A lysine stands at one edge of this site, on a loop that runs on through isoleucine, proline and glycine into a largely hydrophobic helix. It belongs to an HTH cro/C1-type domain-containing protein from Clostridia, and the binder facing it is a 124-residue nanobody.

The target sequence is: MKNRIAEYRKKAGMSQDQLSKKIGISRPYLSDIERGIKIPGAIIVKKICNILKTNFEALFFTEDVHYSEHILLKTAGRER

The starting nanobody is: QVKLEESGGGSVQTGGSLRLTCAASGRISEDMDFGWFRQAPGKEREFVSGIHWGFPFTGYADSVKGRFTISRDNAKNTVDLQMNSLKPEDTAIYYCAAGRPGHDMYDAKYYAYWGQGTQVTVSS

The two are predicted to dock like this:
Amino acid sequence: MKNRIAEYRKKAGMSQDQLSKKIGISRPYLSDIERGIKIPGAIIVKKICNILKTNFEALFFTEDVHYSEHILLKTAGRER
Amino acid sequence: QVKLEESGGGSVQTGGSLRLTCAASGRISEDMDFGWFRQAPGKEREFVSGIHWGFPFTGYADSVKGRFTISRDNAKNTVDLQMNSLKPEDTAIYYCAAGRPGHDMYDAKYYAYWGQGTQVTVSS
């Protein structure tokens, strides 16, 4: 799950420790979310948007076009 | 509250396909997660796949990536798991679960509502 959470967090002047405390999750778990390793529950997504004063679309750059383009390129024989 | 009922389980041979359906009733909201978990004999219950009710995110265990596809139909209040290229290792009781995980979508303890399970058996 590709996202811009770390980008928005840094623009807001927050460390991972500060943001994780505001969300109510561990710092290692926030790190996994920011790196796209883990998918947070919907309620956590909502909290992140509220705290970082942004919306889902701005944070999560995983539009259907991106996934479809990647799959399409692979299917059409284009190199990644 | 939320009630969940699984269907679509059964027996298939290796390489076969099954489609599981979770029918949900009750109060369902956009901040909820739905998940498929499974438990094989002698093993702990494990996460298979999850989906947000309100956001376009899905998650998969590494063992099922590329073979299983989770989907939802908000109008019908259903969550489906399409299981392709089935292996004997996929043999288990499959459970639908729903909740509001305040943590990892993969962690079963944060799901408050559970179905009774449906058996999937994959023979060699």

All structures and binding effects here are computed, and only experiments could confirm them. Numbering is sequential along each chain and follows no antibody scheme. Each round mutates the best nanobody so far, called the reference, and is compared with it.

At the start, the binder's CDR1 lies against target Gly41 and Ala42, while CDR2 covers a hydrophobic patch formed by target Met1, Ala42, Val45, Phe56 and Phe60. CDR3 runs along the target's loop from Lys38 to Gly41 and reaches its Tyr29.

Round 1 introduces F55Y/G102K. In CDR2, Phe55 rests on target Ala42, Val45 and Phe56, while Gly102 in CDR3 only grazes target Ile25 and Ile44. Relative to the reference, predicted binding improves, and both mutations are carried forward. The pose shifts: Tyr55 keeps the old contacts and adds target Lys46, Lys102 stays peripheral, and binder Asp104 no longer leans on target Tyr29. The longer reach of tyrosine may help, though its effect cannot be separated from the lysine's.

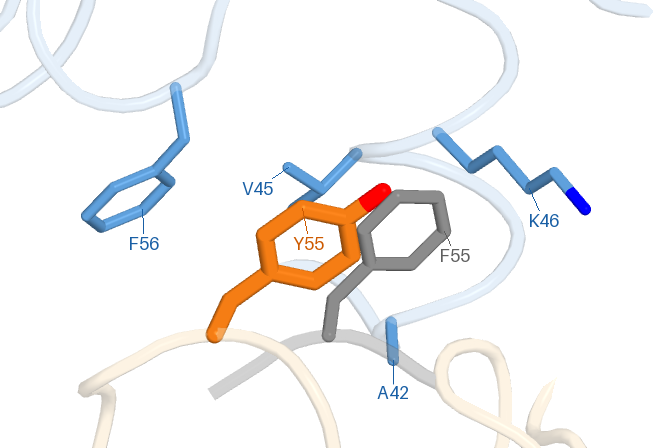
F55Y, with the old side chain in gray, the new one in orange, and target Ala42, Val45, Lys46 and Phe56 in blue. Here and below, any dashes link polar atoms that lie close in one sampled model; only those that persist from model to model count as bonds in the text.

Round 2 changes all three CDRs with D31M/F57W/H103W. Asp31 lies against target Ile43, their backbones hydrogen-bonded; Phe57 contacts target Met1, Ile39, Phe56 and Phe60; and His103 touches target Tyr29 and bonds to it through its own backbone. The combination appears highly detrimental to predicted binding and is discarded. No reliable pose emerges, so overcrowding by the tryptophans is only a guess.

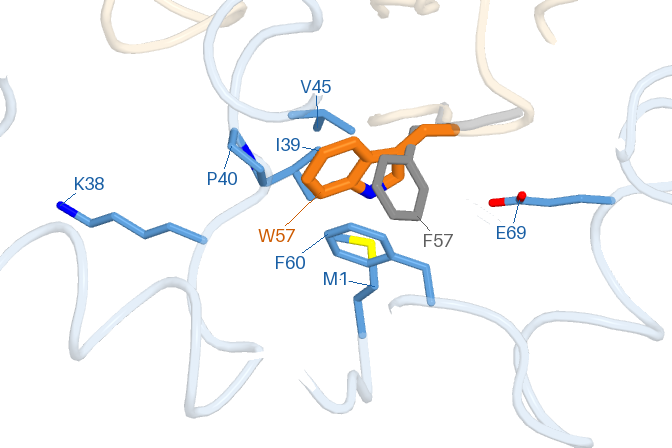
F57W, overlaid on the earlier pose, near target Met1, Ile39, Pro40, Val45 and Phe60.

Round 3 brings R100I/D104A to CDR3. Arg100 rests on target Ile43, and Asp104 forms a salt bridge with target Lys38 while its backbone bonds to target Tyr29. Under these mutations, computed affinity goes down sharply, and the reference stands. The variant cannot be placed with confidence, but alanine could neither pair with the lysine nor cover much surface in exchange.

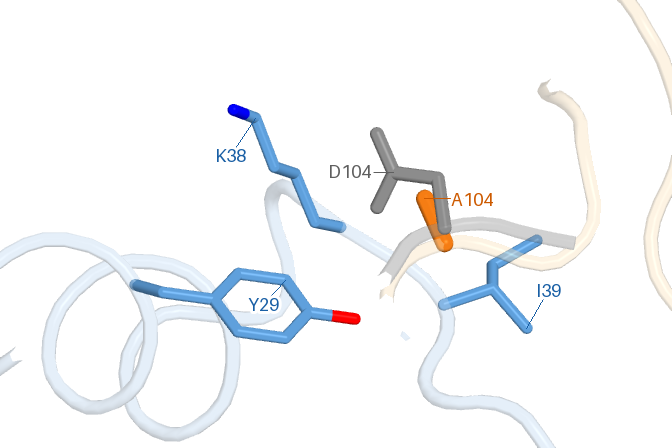
D104A beside target Tyr29, Lys38 and Ile39.

Round 4 tests D33T/H103V. Asp33 in CDR1 sits on target Gly41 and hydrogen-bonds to the backbone of target Ala42, and His103 meets target Tyr29. In this variant, modelled recognition of the target is much poorer, and neither mutation is kept. The pose is uncertain. Aspartate suits the exposed backbone amides at the start of a helix, which may make threonine a weak substitute here.

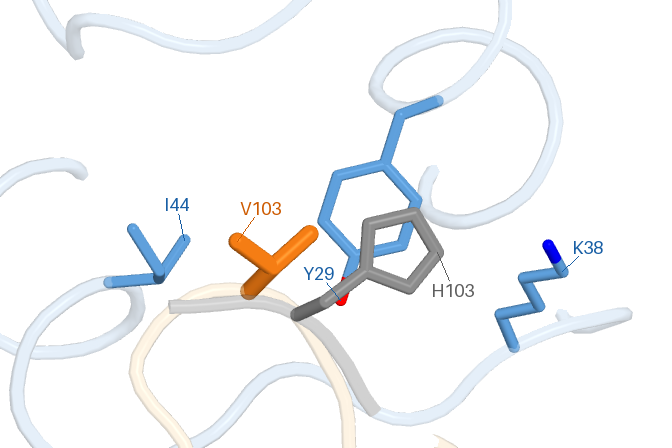
H103V with target Tyr29, Lys38 and Ile44.

Round 5 makes D31E/Y55N, altering the aspartate against target Ile43 and the tyrosine spread over target Ala42, Val45, Lys46 and Phe56. The pair is expected to weaken the complex and is set aside. There is no dependable structure to inspect, though a small polar asparagine would probably cover this patch less well than a ring.

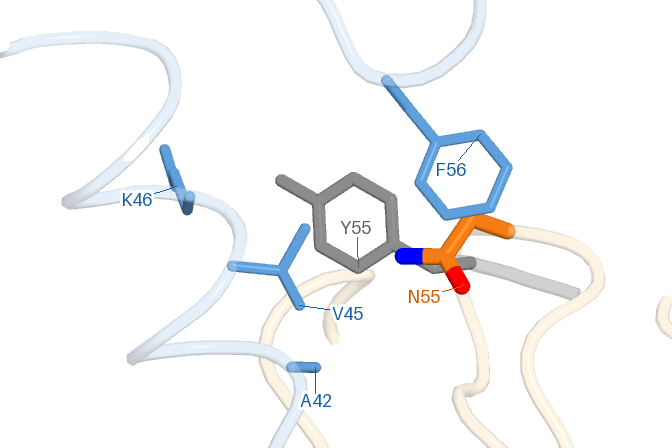
Y55N facing target Ala42, Val45, Lys46 and Phe56.

Round 6, Y55F/P56G, returns that tyrosine to phenylalanine and replaces the neighboring proline, which touches target Phe56 and Ile71. The predicted effect on binding is unfavorable, so the reference is unchanged. The complex is poorly defined; the missing hydroxyl, a more flexible CDR2, or both could be responsible.

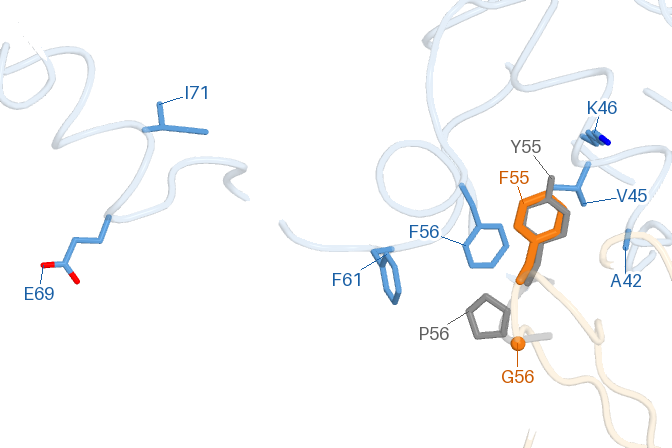
Y55F/P56G near target Ala42, Val45, Lys46, Phe56 and Ile71.

Round 7 tries Y55H/P101S. Tyr55 occupies the same patch, while Pro101 in CDR3 just brushes target Gly41, Ile43 and Ile44. Relative to the reference, computed binding deteriorates badly, and the variant is dropped. It has no trustworthy pose, but histidine, like asparagine, may be too small and polar for position 55.

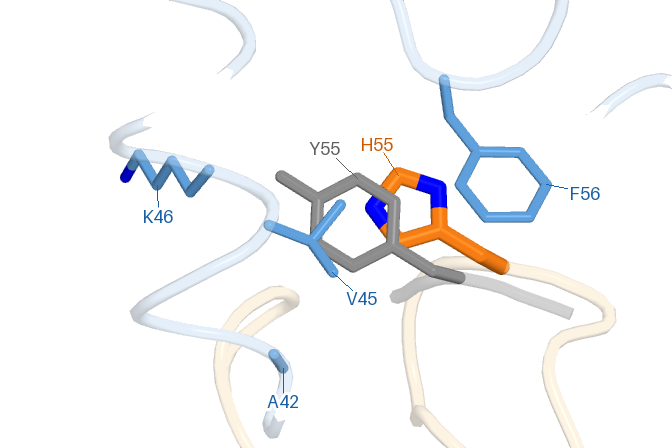
Y55H among target Ala42, Val45, Lys46 and Phe56.

Round 8 applies D104W/Y106D to CDR3. Asp104 holds the salt bridge to target Lys38 and a backbone bond to target Tyr29, whereas Tyr106 hardly reaches target Ile39. The pair appears strongly beneficial to predicted binding and gives the new reference. In a shifted pose, Trp104 spreads across target Tyr29, Asp32, Ile33, Lys38, Ile39 and Pro40, and Asp106 takes over the salt bridge. Binder Met105 also gains a backbone bond with target Ile39. The mutations are probably complementary, one burying a broad surface while the other preserves the charge pairing. The alanine variant of round 3 offered neither.

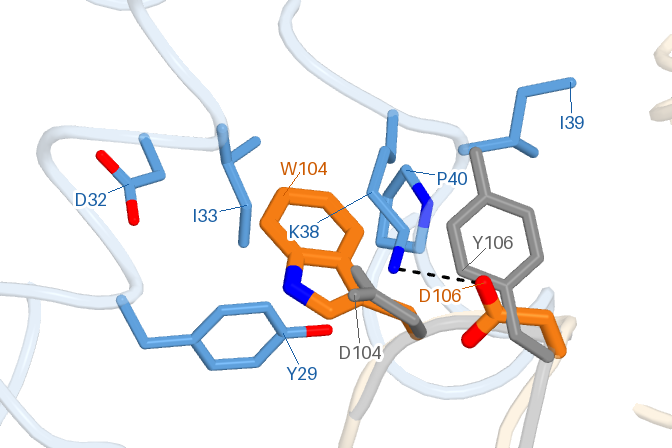
D104W/Y106D with target Tyr29, Asp32, Ile33, Lys38, Ile39 and Pro40.

Round 9 introduces D31M/D33N/D106Y. These aspartates engage, respectively, target Ile43, the target backbone at Ala42, and target Lys38. Under the three mutations, predicted affinity falls steeply, and none is retained. No pose is convincing. Losing the partner for the lysine is a plausible cost, though the CDR1 mutations may matter as much.

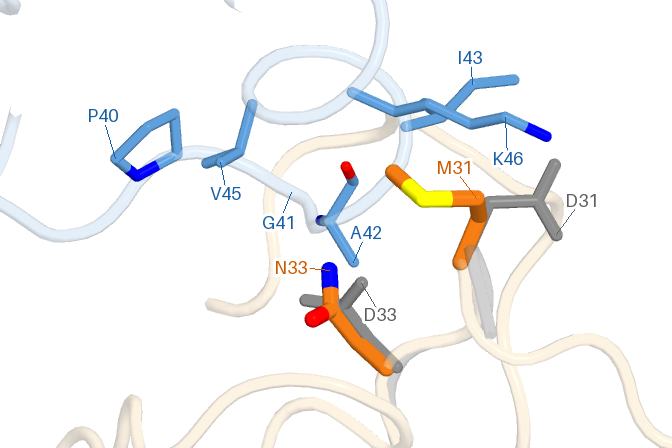
D31M/D33N, overlaid on the earlier pose, beside target Gly41, Ala42, Ile43 and Lys46.

Round 10 tests D31E/H52T. Asp31 still meets target Ile43, and His52 in CDR2 contacts target Ile39, Gly41 and Ala42, hydrogen-bonding to the target backbone at Pro40 and Ala42. In this variant, modelled recognition is far poorer, and the reference stays. Without a reliable pose, the longer acid and the lost histidine both remain suspects.

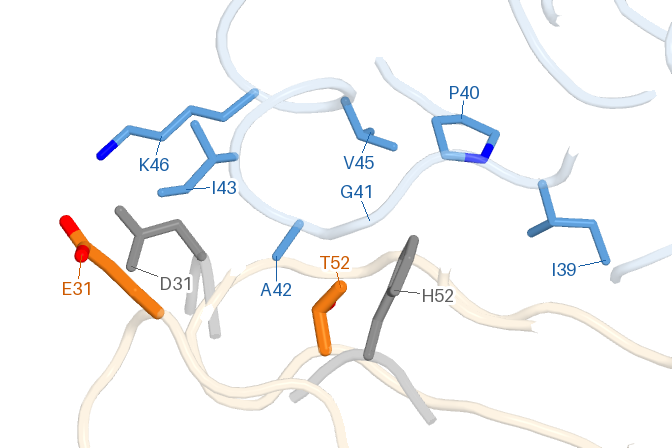
D31E/H52T near target Ile39, Pro40, Gly41, Ala42, Ile43 and Lys46.

Round 11 makes H52T/R100D/P101G. His52 has the contacts just described, Arg100 lies on target Ile43, and Pro101 now rests on target Gly41. Together these mutations are expected to strengthen the complex, and all three enter the reference. The nanobody shifts, and the Gly101 backbone bonds to the target backbone at Ala42 and Ile43. Thr52 touches only target Ala42, and Asp100 scarcely reaches the target.

Elsewhere in the binder, Asp31 trades its backbone bond for a salt bridge with target Lys46, framework Phe47 meets target Ile39, Tyr55 bonds to the backbone of target Ala42, and His103 leaves target Tyr29. Smaller residues may let the main chain approach the end of the helix. Since H52T was also in the previous variant, its value cannot be judged apart from its companions.

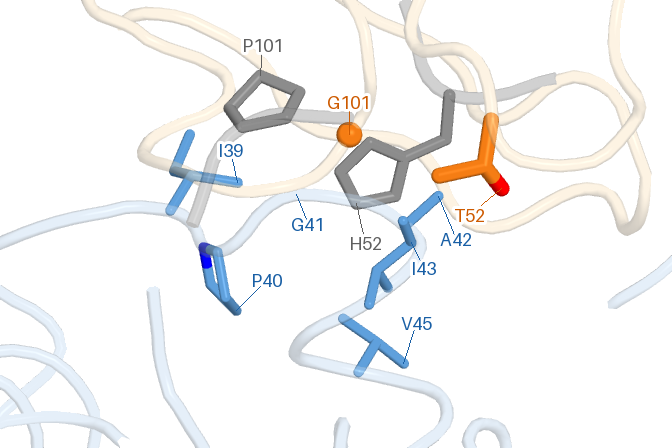
H52T/P101G along target Ile39, Pro40, Gly41, Ala42 and Ile43.

Round 12 tries M32F/K102F/D107T. Lys102 leans on target Ile43, while Met32 in CDR1 and Asp107 in CDR3 merely skim target Ala42 and Lys38, respectively. The computed verdict on binding is strongly unfavorable, and the set is rejected. Yet Phe102 adds target Ile44 and Lys47, Thr107 hydrogen-bonds to target Lys38, and Phe32 remains marginal. These contacts do not explain the loss.

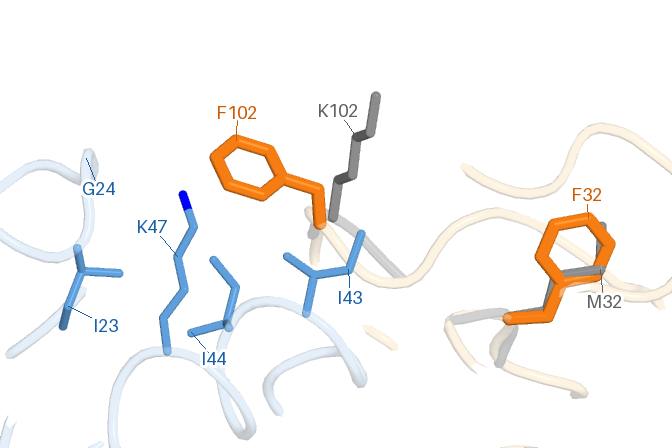
M32F/K102F with target Ile23, Gly24, Ile43, Ile44 and Lys47.

Round 13, W104K/D106Y, replaces the tryptophan lying between target Tyr29 and Pro40, and the aspartate that pairs with target Lys38 and now bonds to the backbone of target Ile39. Predicted binding deteriorates greatly relative to the reference, which is kept. The pose is unresolved, but removing both ring and acid while putting a positive charge near the target's lysine is likely to be costly.

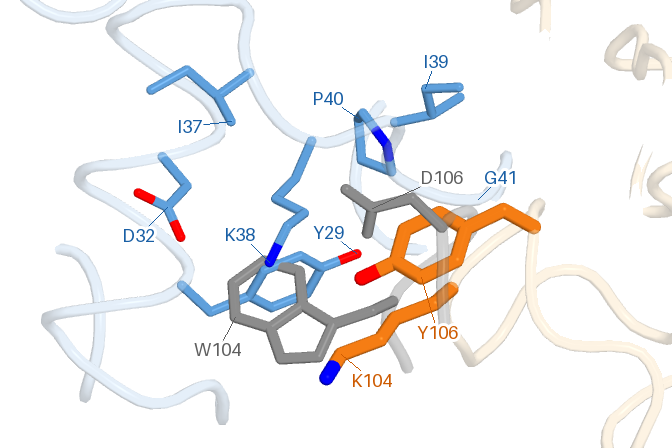
W104K/D106Y beside target Tyr29, Asp32, Lys38, Ile39 and Pro40.

Round 14 applies D100Y/D107T to aspartates in glancing contact with target Ile43 and Lys38, respectively. The pair appears very detrimental to modelled binding and is not adopted. Tyr100 finds no stable contact and Thr107 only grazes the lysine, so the contacts offer little explanation. The acids might instead contribute through loop shape or overall charge.

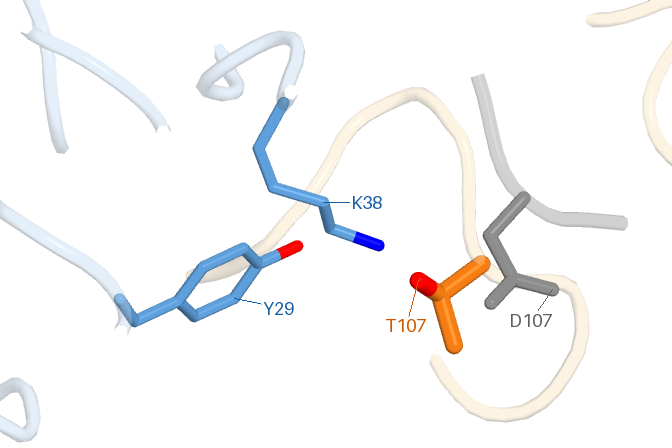
D107T near target Tyr29 and Lys38.

Round 15 introduces F57E/T58Y/M105F. Phe57 nestles among target Met1, Ile39, Pro40, Val45, Phe56 and Phe60; Thr58 brushes target Met1; and Met105 lies on target Ile39, backbone bonded to backbone. Under these mutations, computed affinity drops a long way, and the reference holds. No credible pose results. Placing a charged glutamate in a hydrophobic pocket seems the likeliest problem, although it is not tested alone.

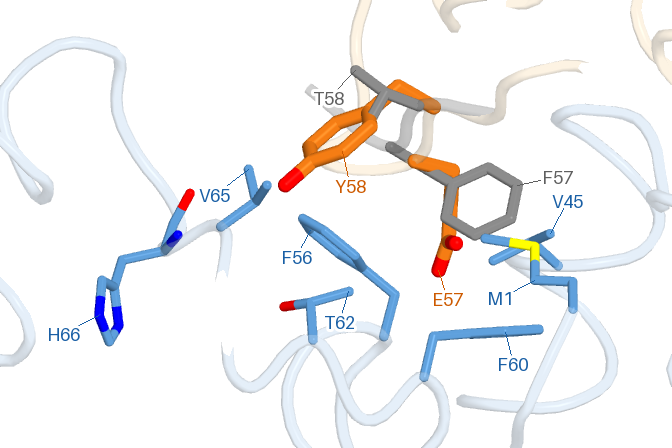
F57E/T58Y, overlaid on the earlier pose, with target Met1, Val45, Phe56 and Phe60.

Round 16 tests D31T/F57Y. Asp31 touches target Ile43 and pairs with target Lys46, and Phe57 fills the same pocket. In this variant, predicted recognition is much poorer, and both mutations are discarded. Thr31 keeps target Ile43 but loses the salt bridge, while Tyr57 bonds to the backbone of target Pro40 and gives up target Ile39. Binder Tyr55 now bonds to target Lys46, losing its bond to target Ala42 and its contact with target Val45. The new hydrogen bonds apparently do not repay the lost charge pair and packing.

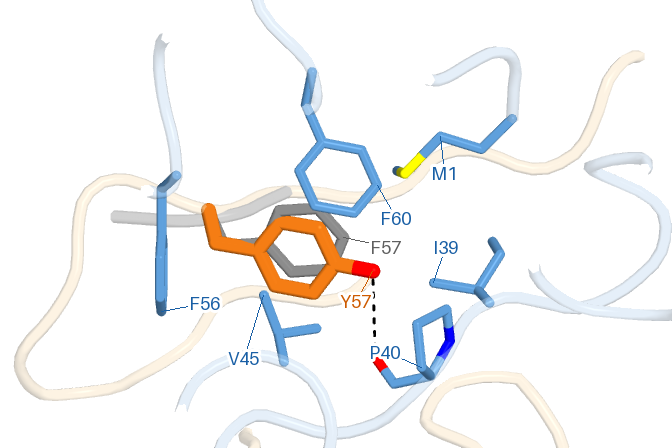
F57Y among target Met1, Ile39, Pro40, Val45, Phe56 and Phe60.

Round 17 makes K102Y/D106T/D107L. Lys102 rests on target Ile43, Asp106 engages target Lys38 and Ile39, and Asp107 lies at the fringe of that lysine. The set is expected to weaken the complex severely and is left behind. Its pose cannot be trusted, but removing both acids near the lysine is a reasonable suspect.

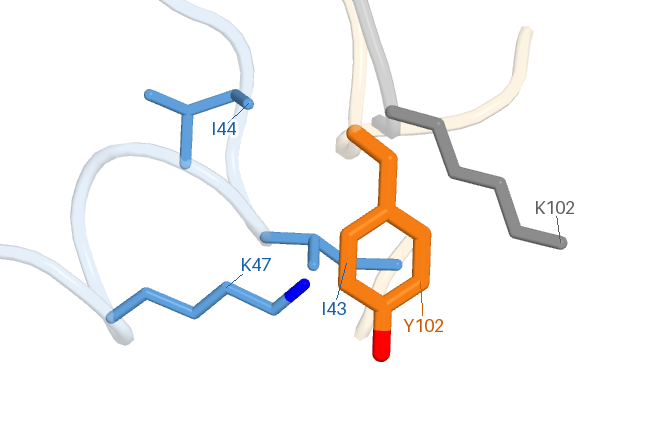
K102Y, overlaid on the earlier pose, beside target Ile43, Ile44 and Lys47.

The best design is therefore that of round 11, carrying H52T/F55Y/R100D/P101G/G102K/D104W/Y106D. Its interface is confidently modelled, and it is predicted to bind far better than the starting nanobody.

Its sequence is: QVKLEESGGGSVQTGGSLRLTCAASGRISEDMDFGWFRQAPGKEREFVSGITWGYPFTGYADSVKGRFTISRDNAKNTVDLQMNSLKPEDTAIYYCAAGDGKHWMDDAKYYAYWGQGTQVTVSS

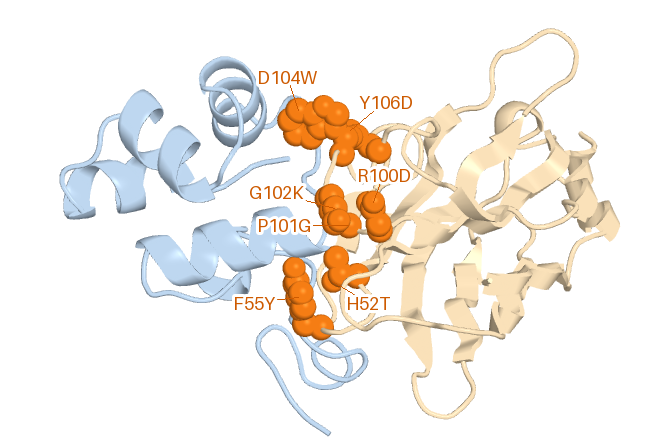
The whole final complex, with the target in pale blue, the binder in pale orange, and side chains that differ from the start as orange spheres.

The predictions favor a binder that follows the target's backbone from Ile39 to Ile43 and sets aromatic rings on either side. In the binder, Gly101, His103 and Met105 supply the main-chain hydrogen bonds, with Asp33 bonding at the start of the target helix. On one flank, a large ring at binder position 104 covers the surface around target Tyr29 and Ile33. On the other, binder Tyr55, Pro56 and Phe57 cover the patch around target Val45, Phe56 and Phe60. Aspartates at binder positions 106 and 31 pair with target Lys38 and Lys46, respectively.

Because mutations always come in groups, these preferences are inferences. The predictions argue against small polar residues at binder position 55, added charge, polarity or bulk at 57, and alanine or lysine at 104. They also discourage replacing the binder's aspartates at 31, 33 and 106, or even the peripheral ones at 100 and 107, however attractive the new contacts may look.